Interviewer: The target is a PIN domain-containing protein from Virgisporangium.

Target sequence: MIGYVLDAAAMLRYGSSVELGQLLFGAVETDTVVALPLISLAEAYRRASEEQVALLDTLCGQPAVDVLTPDADDALALGGIAASVGDLNRAHAVVEAMRQRAVLLTPDADALRLELPEGWPVVEL

Starting minibinder: MTFKEQAEEVVDKLFSGEITQAEASKAMIELYRGLDSEKEMSELFEAFMDAIDAKIEKYEEEGDEEKYRLAKKMLEKFIYNFAVEKHKFFARQ

Predicted complex (target, then binder):
């Protein structure tokens, strides 16, 4: 079961955020999936330093982590959310949080919460 | 009727064949337009998500590929309609 979704900015905190490391460890013990939306992951790699690329590779290899790939049917919701949030990488994280009923982890909670139903669980990293 | 009952009625009618995908989408949009707050819109959206998730799980377990794909397609439409109607609601403020 997917319990958490990371946006690109949260993914780039892997290796430096104690909270994210603890969440990944706890997710293994509770059989909870930490999901990386593919378009958000691509943005993380685009922004990454050389060191961060290696950390993202390690993140993708974590036992609790799954990368979520979009299919053709996802285009409608992705486009609709992207029109409001301003880009596809953040839209993919928002849409997957809703689709999966998952907690969204992001350093940009104020901006992304506006696109989610009121009271949706968002954890600021 | 509660938001749960309203959402279940629309979704159940869709999967029984009583209404089309277009009719289900229109019914959802009209329900949003009768609401007075973002809180109500969010509650109605989550009721629709609950109803459609139940269908996704059911048809996945039964191996009914056609109804499974319909349920997944309607989930995308529900997310889209929520985003569009919420934007229109705030544009009127």
């Amino acid at each position: 079961m997917i319990g958490y979704v990371l946006d690109a900015a949260a993914m780039l905190r892997y290796g430096s955020s104690v909270e994210l490391g603890q969440l990944l460890f706890g997710a293994v013990e509770t059989d909870t999936v930490v999901a990386l939306p593919l378009i958000s992951l691509a943005e993380a790699y685009r922004r990454a330093s050389e060191e961060q690329v290696a950390l993202l590779d390690t993140l993708c290899g974590q036992p609790a982590v799954d990368v979520l790939t979009p299919d053709a049917d996802d285009a409608l919701a992705l486009g609709g959310i992207a029109a409001s949030v301003g880009d596809l990488n953040r839209a993919h994280a928002v849409v997957e949080a809703m689709r999966q009923r998952a907690v969204l982890l992001t350093p940009d909670a104020d901006a992304l919460r506006l696109e989610l139903p009121e009271g949706w669980p968002v954890v600021e990293l | 009727m509660t938001f749960k009952e309203q959402a279940e009625e629309v979704v159940d009618k869709l999967f029984s064949g009583e209404i089309t995908q277009a009719e289900a989408s229109k019914a959802m949009i009209e329900l949003y337009r009768g609401l007075d707050s973002e809180k109500e819109m969010s509650e109605l959206f989550e009721a629709f998500m609950d109803a459609i998730d139940a269908k996704i799980e059911k048809y996945e377990e039964e191996g009914d590929e056609e109804k499974y794909r319909l349920a997944k397609k309607m989930l995308e439409k529900f997310i889209y309609n929520f985003a569009v109607e919420k934007h229109k609601f705030f544009a009127r403020q």

Designer: Every structure and binding outcome here is a computer prediction, not a measurement.

Interviewer: The first round is K86A, in binder helix 4, where the lysine hydrogen-bonds to the backbone of target L114 and L116. Does it give better affinity than the starting design has?

Designer: No, predicted affinity is far poorer, and the binder has no reliable placement. Alanine cannot make those side-chain bonds, which suggests they are an anchor. The starting design remains the parent.

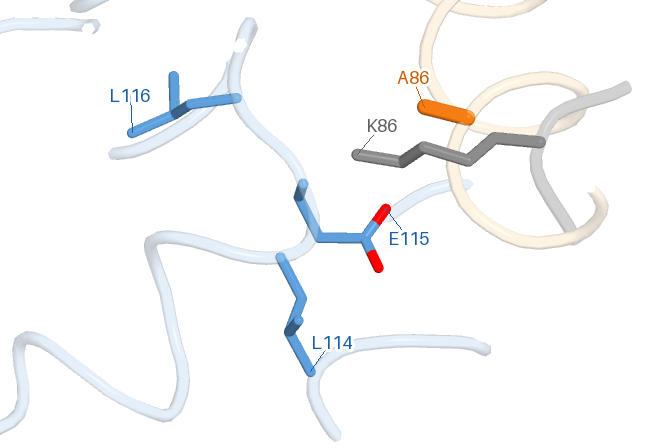
Binder K86A beside target L114, E115 and L116, with the old side chain gray, the new one orange and target residues blue. Throughout, dashed lines are the polar contacts of just the one model drawn; a bond that most other predictions lack is treated as absent in the text.

Interviewer: Binder L75, also in helix 4, only grazes target R99. Would L75Y hurt how the binder sticks?

Designer: Yes, it's predicted to hurt badly, and no convincing complex emerges. Such a faint contact doesn't explain the loss, though there may be no room for a rigid ring.

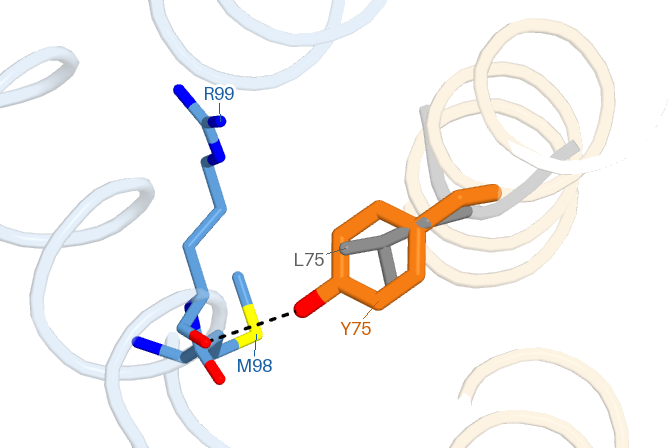
Binder L75Y near target M98 and R99.

Interviewer: A turn along, binder I79 rests against target A77. Does I79Y make the binder stickier?

Designer: No, it's modelled as far less sticky, with no dependable pose. Isoleucine probably fits a compact hydrophobic space that a long, polar-tipped tyrosine would overfill.

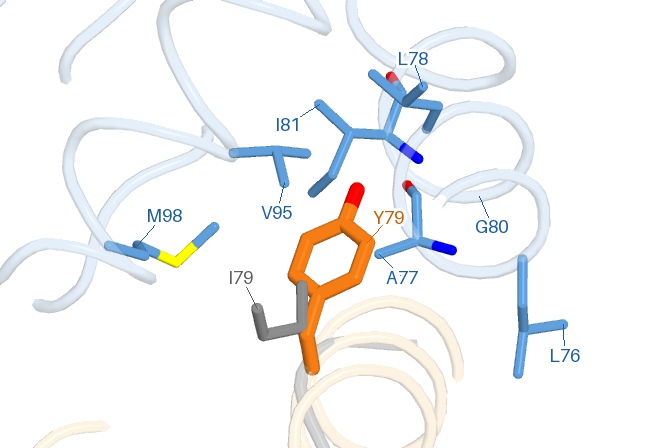
Binder I79Y, laid onto the earlier design's pose, among target residues including A77, I81, V95 and M98.

Interviewer: Binder Y80 lies against target L76 and G80. I'm deciding whether to order Y80F. Does it bind better or worse than the parent?

Designer: Much worse in the prediction, and its placement becomes uncertain. Only the hydroxyl is removed, so that group seems to matter, but the tyrosine's packing contacts don't reveal why.

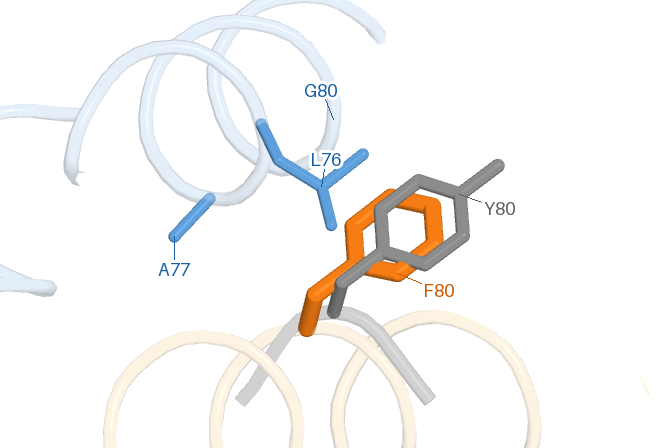
Binder Y80F with target L76, A77 and G80.

Interviewer: In helix 3, binder D50 forms a salt bridge with target R101. Which way does binding move with D50Q?

Designer: No real change is predicted, so the parent stays. The neutral glutamine loses the bridge and only brushes R101. Binder D53 also pairs with that arginine, which may make this charge dispensable.

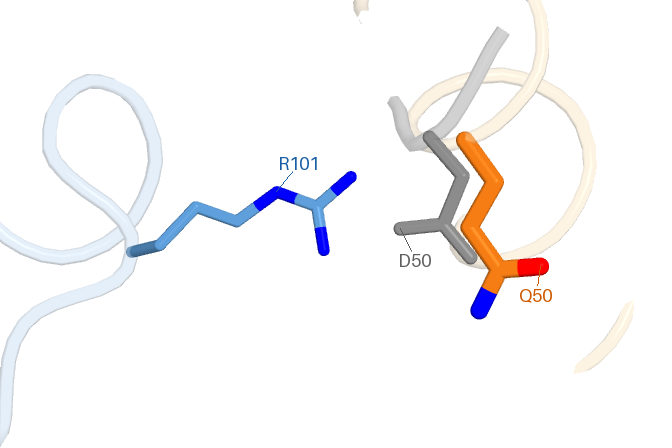
Binder D50Q beside target R101.

Interviewer: Binder E46, on the same helix, leans on target P117. Does E46D give better affinity?

Designer: No, computed affinity is poorer, and there is no trustworthy pose to inspect. Aspartate keeps the charge but is one methylene shorter, so reach and nonpolar surface may be what counts beside the proline.

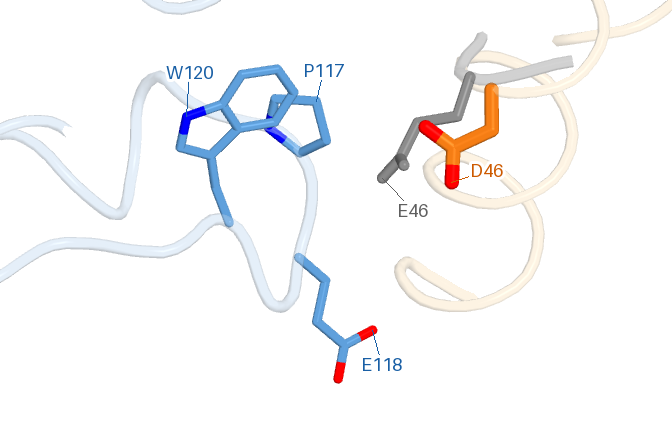
Binder E46D near target P117, E118 and W120.

Interviewer: Binder F90, near the end of helix 4, makes no consistent contact with the target. Would F90R hurt?

Designer: No, it's predicted to help, actually. The arginine forms a salt bridge with target E115, lies against target L114 and hydrogen-bonds to its backbone. Binder K86 adds packing and a backbone hydrogen bond with E115, while binder M49 loses its packing against target R101. A long, positive side chain likely suits this combination of an acid and accessible backbone carbonyls. The F90R variant becomes the parent.

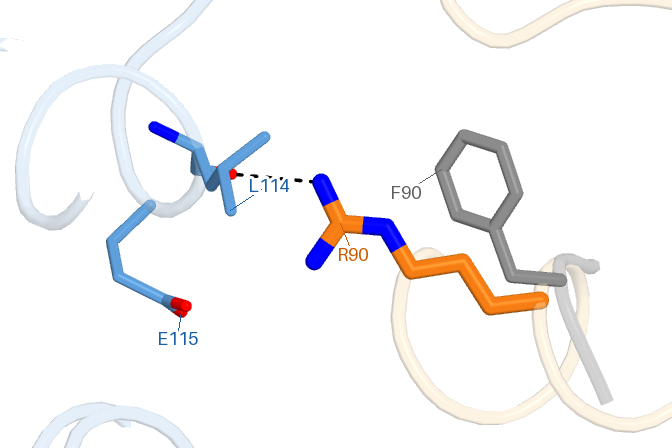
Binder F90R with target L114 and E115.

Interviewer: Binder S42, in helix 3, nestles against target P117 and E118 and hydrogen-bonds to the E118 backbone. Does S42F make the binder stickier?

Designer: No, it's expected to be far less sticky, and it finds no settled position. Serine sits very close to this target loop, and a phenyl ring probably cannot fit in the gap.

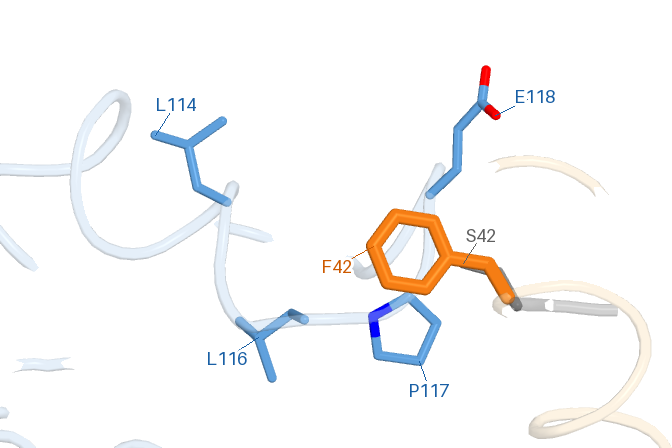
Binder S42F near target L114, L116, P117 and E118.

Interviewer: Binder A83, in helix 4, touches target I81. If I order A83L, should I expect better or worse binding?

Designer: Worse; predicted binding drops sharply. Leucine touches target I81 and M98, but binder I79 loses target A77, and binder F82 loses target L116. The larger side chain seems to prop the helix away, gaining contact at its neighbours' expense.

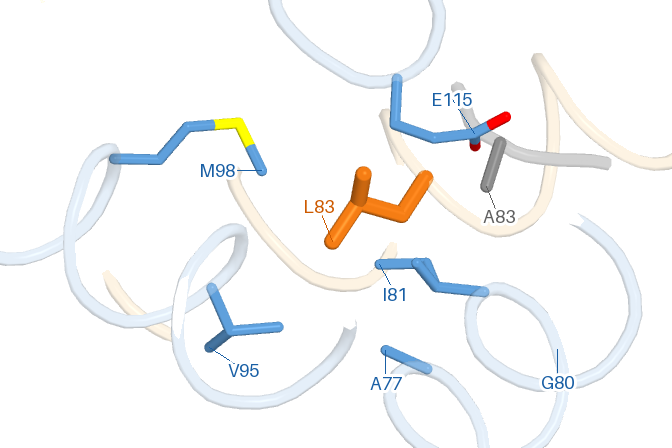
Binder A83L among target residues including A77, I81 and M98.

Interviewer: Binder K86 now hydrogen-bonds to the backbone of target L114, E115 and L116, and also lies against E115. In which direction does K86I take binding?

Designer: Steeply downward, as modelled. Isoleucine makes no lasting target contact. Binder F82 also loses its packing with target L116, as does binder R90 with target L114. Like alanine, isoleucine lacks the reach and hydrogen-bond donor that this stretch of backbone apparently needs.

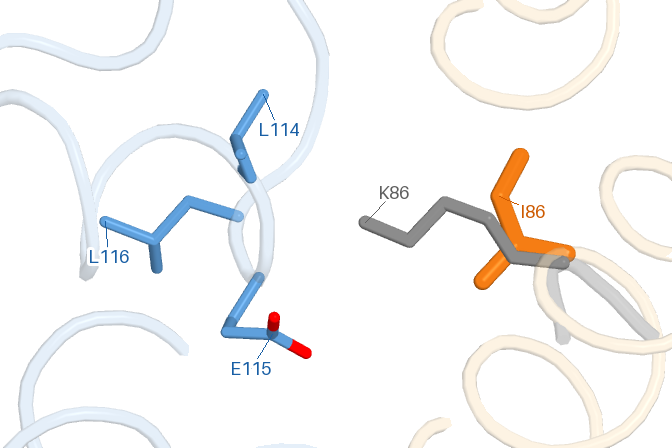
Binder K86I beside target L114, E115 and L116.

Interviewer: Binder M28, in helix 2, has no stable contact with the target. Does M28Q improve affinity over the parent?

Designer: No, predicted affinity is about equal. Glutamine doesn't engage the target either, which probably explains the indifference. Elsewhere, binder M49 regains packing with target R101 and binder I79 meets target V95, without evident benefit. The substitution isn't kept.

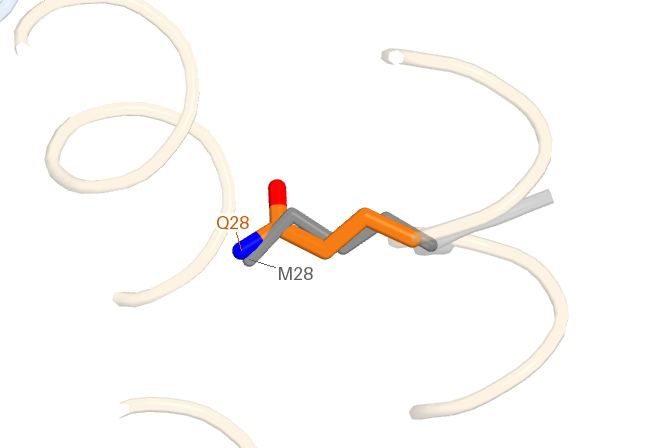
Binder M28Q, with no target residue close enough to be drawn.

Interviewer: In the current parent, binder E46 only skims target P117, E118 and W120. Would E46L hurt how it sticks?

Designer: No, the prediction is that it helps. Leucine settles against target P117 and W120, while binder M49 gains packing with target R101 and binder E76 with target A77. The proline and tryptophan rings likely prefer a hydrophobic neighbour, which also fits the poorer result with aspartate. E46L joins F90R in the parent.

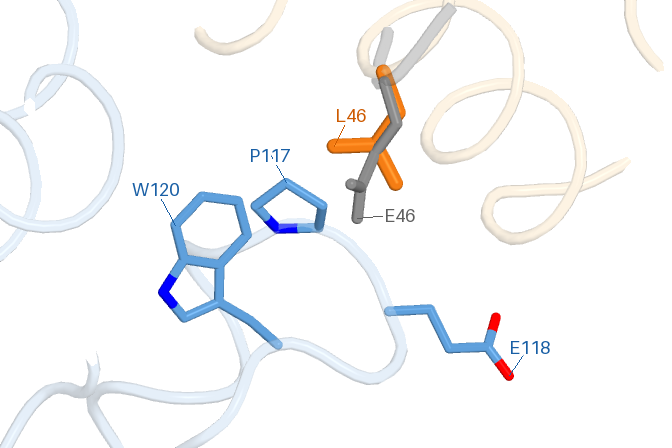
Binder E46L near target P117, E118 and W120.

Interviewer: Back to binder S42, tucked against target P117 and bonded to the backbone of target E118. Is the binder stickier with S42M?

Designer: No, it's computed to be much less sticky, with no credible bound arrangement. Flexible methionine fares as phenylalanine does, so the trouble seems to go beyond rigidity, to size or the missing hydroxyl.

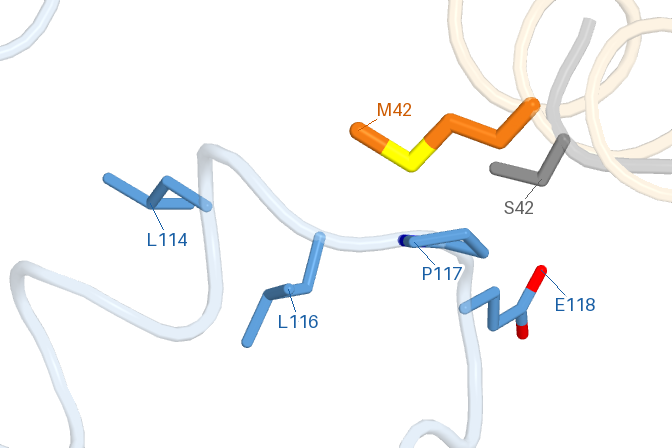
Binder S42M near target L114, L116, P117 and E118.

Interviewer: Binder K39, in helix 3, rests against target E118. Before I order K39Y, does it bind better or worse?

Designer: Neither; predicted binding is about the same. Tyrosine hardly meets E118, and binder E76 loses its packing with target D74 and A77. Despite the opposite charges, the lysine side chain apparently contributes little beside E118. The parent is unchanged.

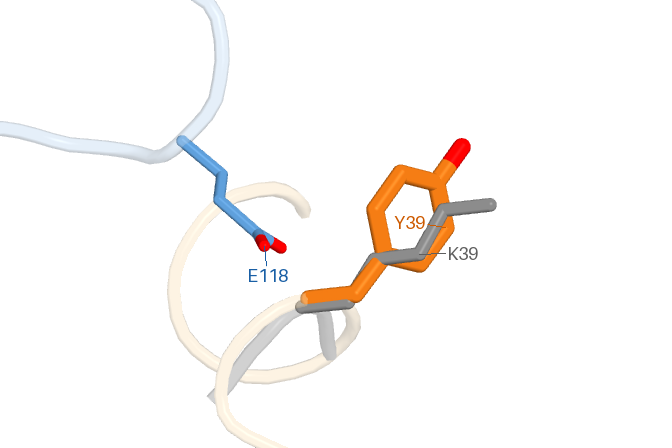
Binder K39Y beside target E118.

Interviewer: Binder A83 sets its methyl group against target I81. What is the direction of any change with A83G?

Designer: Downward: modelled binding deteriorates. Glycine scarcely reaches I81, and it may also loosen the helix. With leucine seemingly too large and glycine too small, alanine looks well matched to the space.

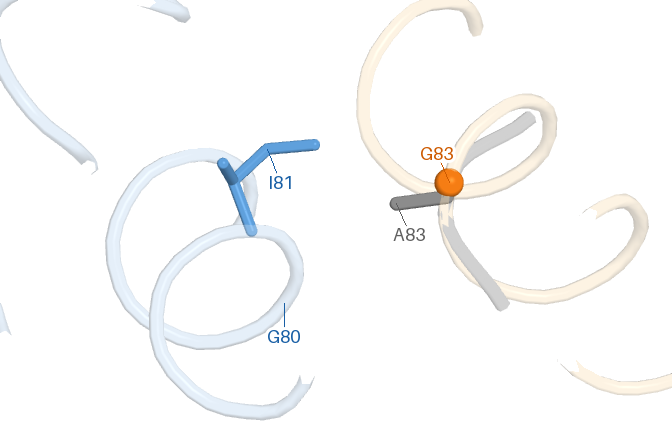
Binder A83G with target G80 and I81.

Interviewer: Binder E38, in helix 3, has only a glancing contact with target E118, another acid. Does E38V give better affinity?

Designer: No, computed affinity is about equal, and the substitution is set aside. Valine's contact with E118 is just as faint, while binder E76 loses target A77 and binder F82 loses target M98. This position is probably too peripheral for removing a like charge to matter much.

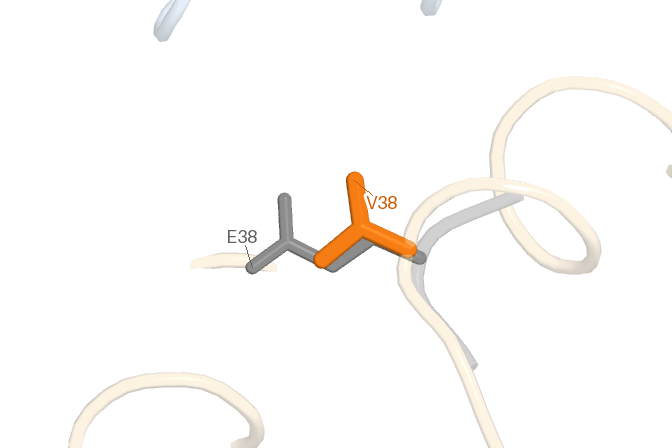
Binder E38V, with no target residue near enough to be drawn.

Interviewer: This round is S42H, replacing the binder serine that fits against target P117 and E118 and bonds to the latter's backbone. Would it hurt?

Designer: Yes, it's predicted to hurt a great deal. Histidine keeps both the packing and the hydrogen bond, but binder E76 loses its packing with target D74 and A77, and binder F82 loses target M98. That points to size: fitting a ring here may shift the rest of the interface even while the local contacts survive.

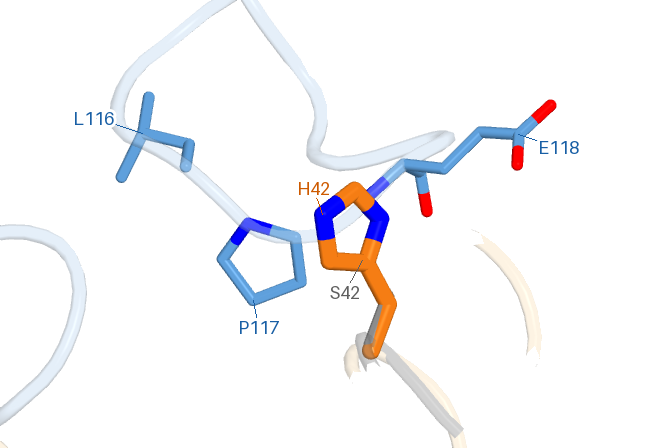
Binder S42H beside target L116, P117 and E118.

Interviewer: Binder E76, in helix 4, forms a salt bridge with target R99 and touches target A77 and the like-charged D74. Does E76I make the binder stickier?

Designer: Yes, it's predicted to be stickier. Isoleucine lies against target D74 and R99. Binder L75 and I79 now pack against R99 too, and binder K73 meets target D73, though binder K77 loses target L76 and binder I79 loses target A77. Relieving the repulsion and packing around the arginine's long side chain plausibly outweigh the lost salt bridge. E76I is carried into the parent.

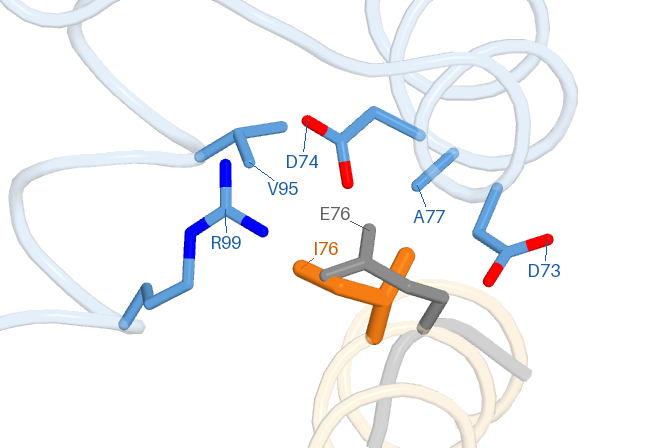
Binder E76I among target D73, D74, A77, V95 and R99.

Interviewer: Binder S42 still touches target P117 and E118 and bonds to the E118 backbone. I'm weighing an order for S42Y. Is it better or worse than the parent?

Designer: Far worse; predicted binding falls heavily. Tyrosine touches P117 but loses both the packing and the hydrogen bond with E118, and binder K39 stops packing there too. Once again, bulk likely pushes the helix off the loop.

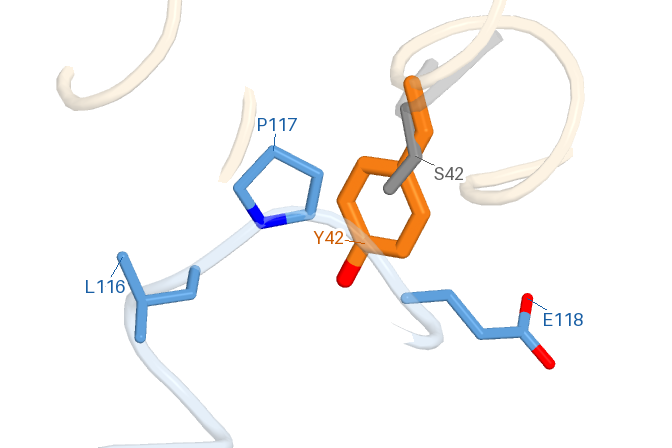
Binder S42Y beside target L116, P117 and E118.

Interviewer: Which design is best overall?

Designer: The one carrying E46L, E76I and F90R. It is predicted to bind far better than the starting design, with a confidently modelled interface.

Final sequence: MTFKEQAEEVVDKLFSGEITQAEASKAMIELYRGLDSEKEMSELFLAFMDAIDAKIEKYEEEGDEEKYRLAKKMLIKFIYNFAVEKHKFRARQ

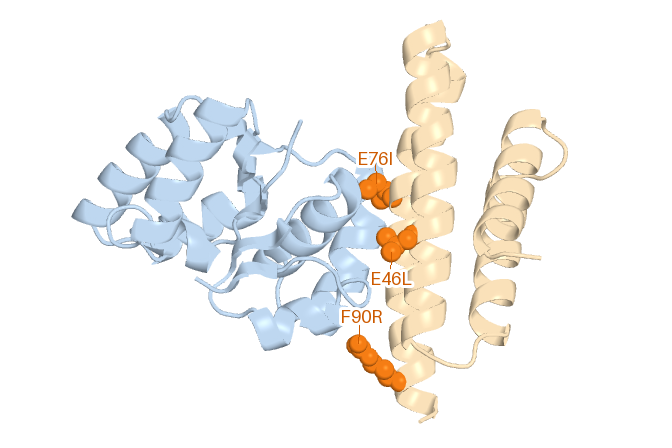
The whole final complex, with the target pale blue, the binder pale orange and the side chains that differ from the start as orange spheres.

Interviewer: So what does this target want from a binder?

Designer: The predictions favor a close fit from binder helices 3 and 4, with hydrogen bonds to the target backbone between L114 and E118. That means a small serine at binder position 42 and long, positive donors at 86 and 90, the latter also pairing with target E115.

They also favor aliphatic side chains of moderate size: binder L46 against target W120, and binder L75, I76 and I79 around target R99. Binder A83 suits the space beside target I81, and binder Y80 is favored with its hydroxyl intact. Binder F45 and F82 cover target M98 and P117, though no substitution tests them. Binder D50 and D53 pair with target R101, but the charge on D50 appears optional, and the substitutions at binder 28, 38 and 39 make little difference.

What the predictions disfavor on the binder is extra bulk at 42 or 83, glycine at 83, tyrosine at 75 or 79, acids at 46 or 76, and a nonpolar replacement for K86.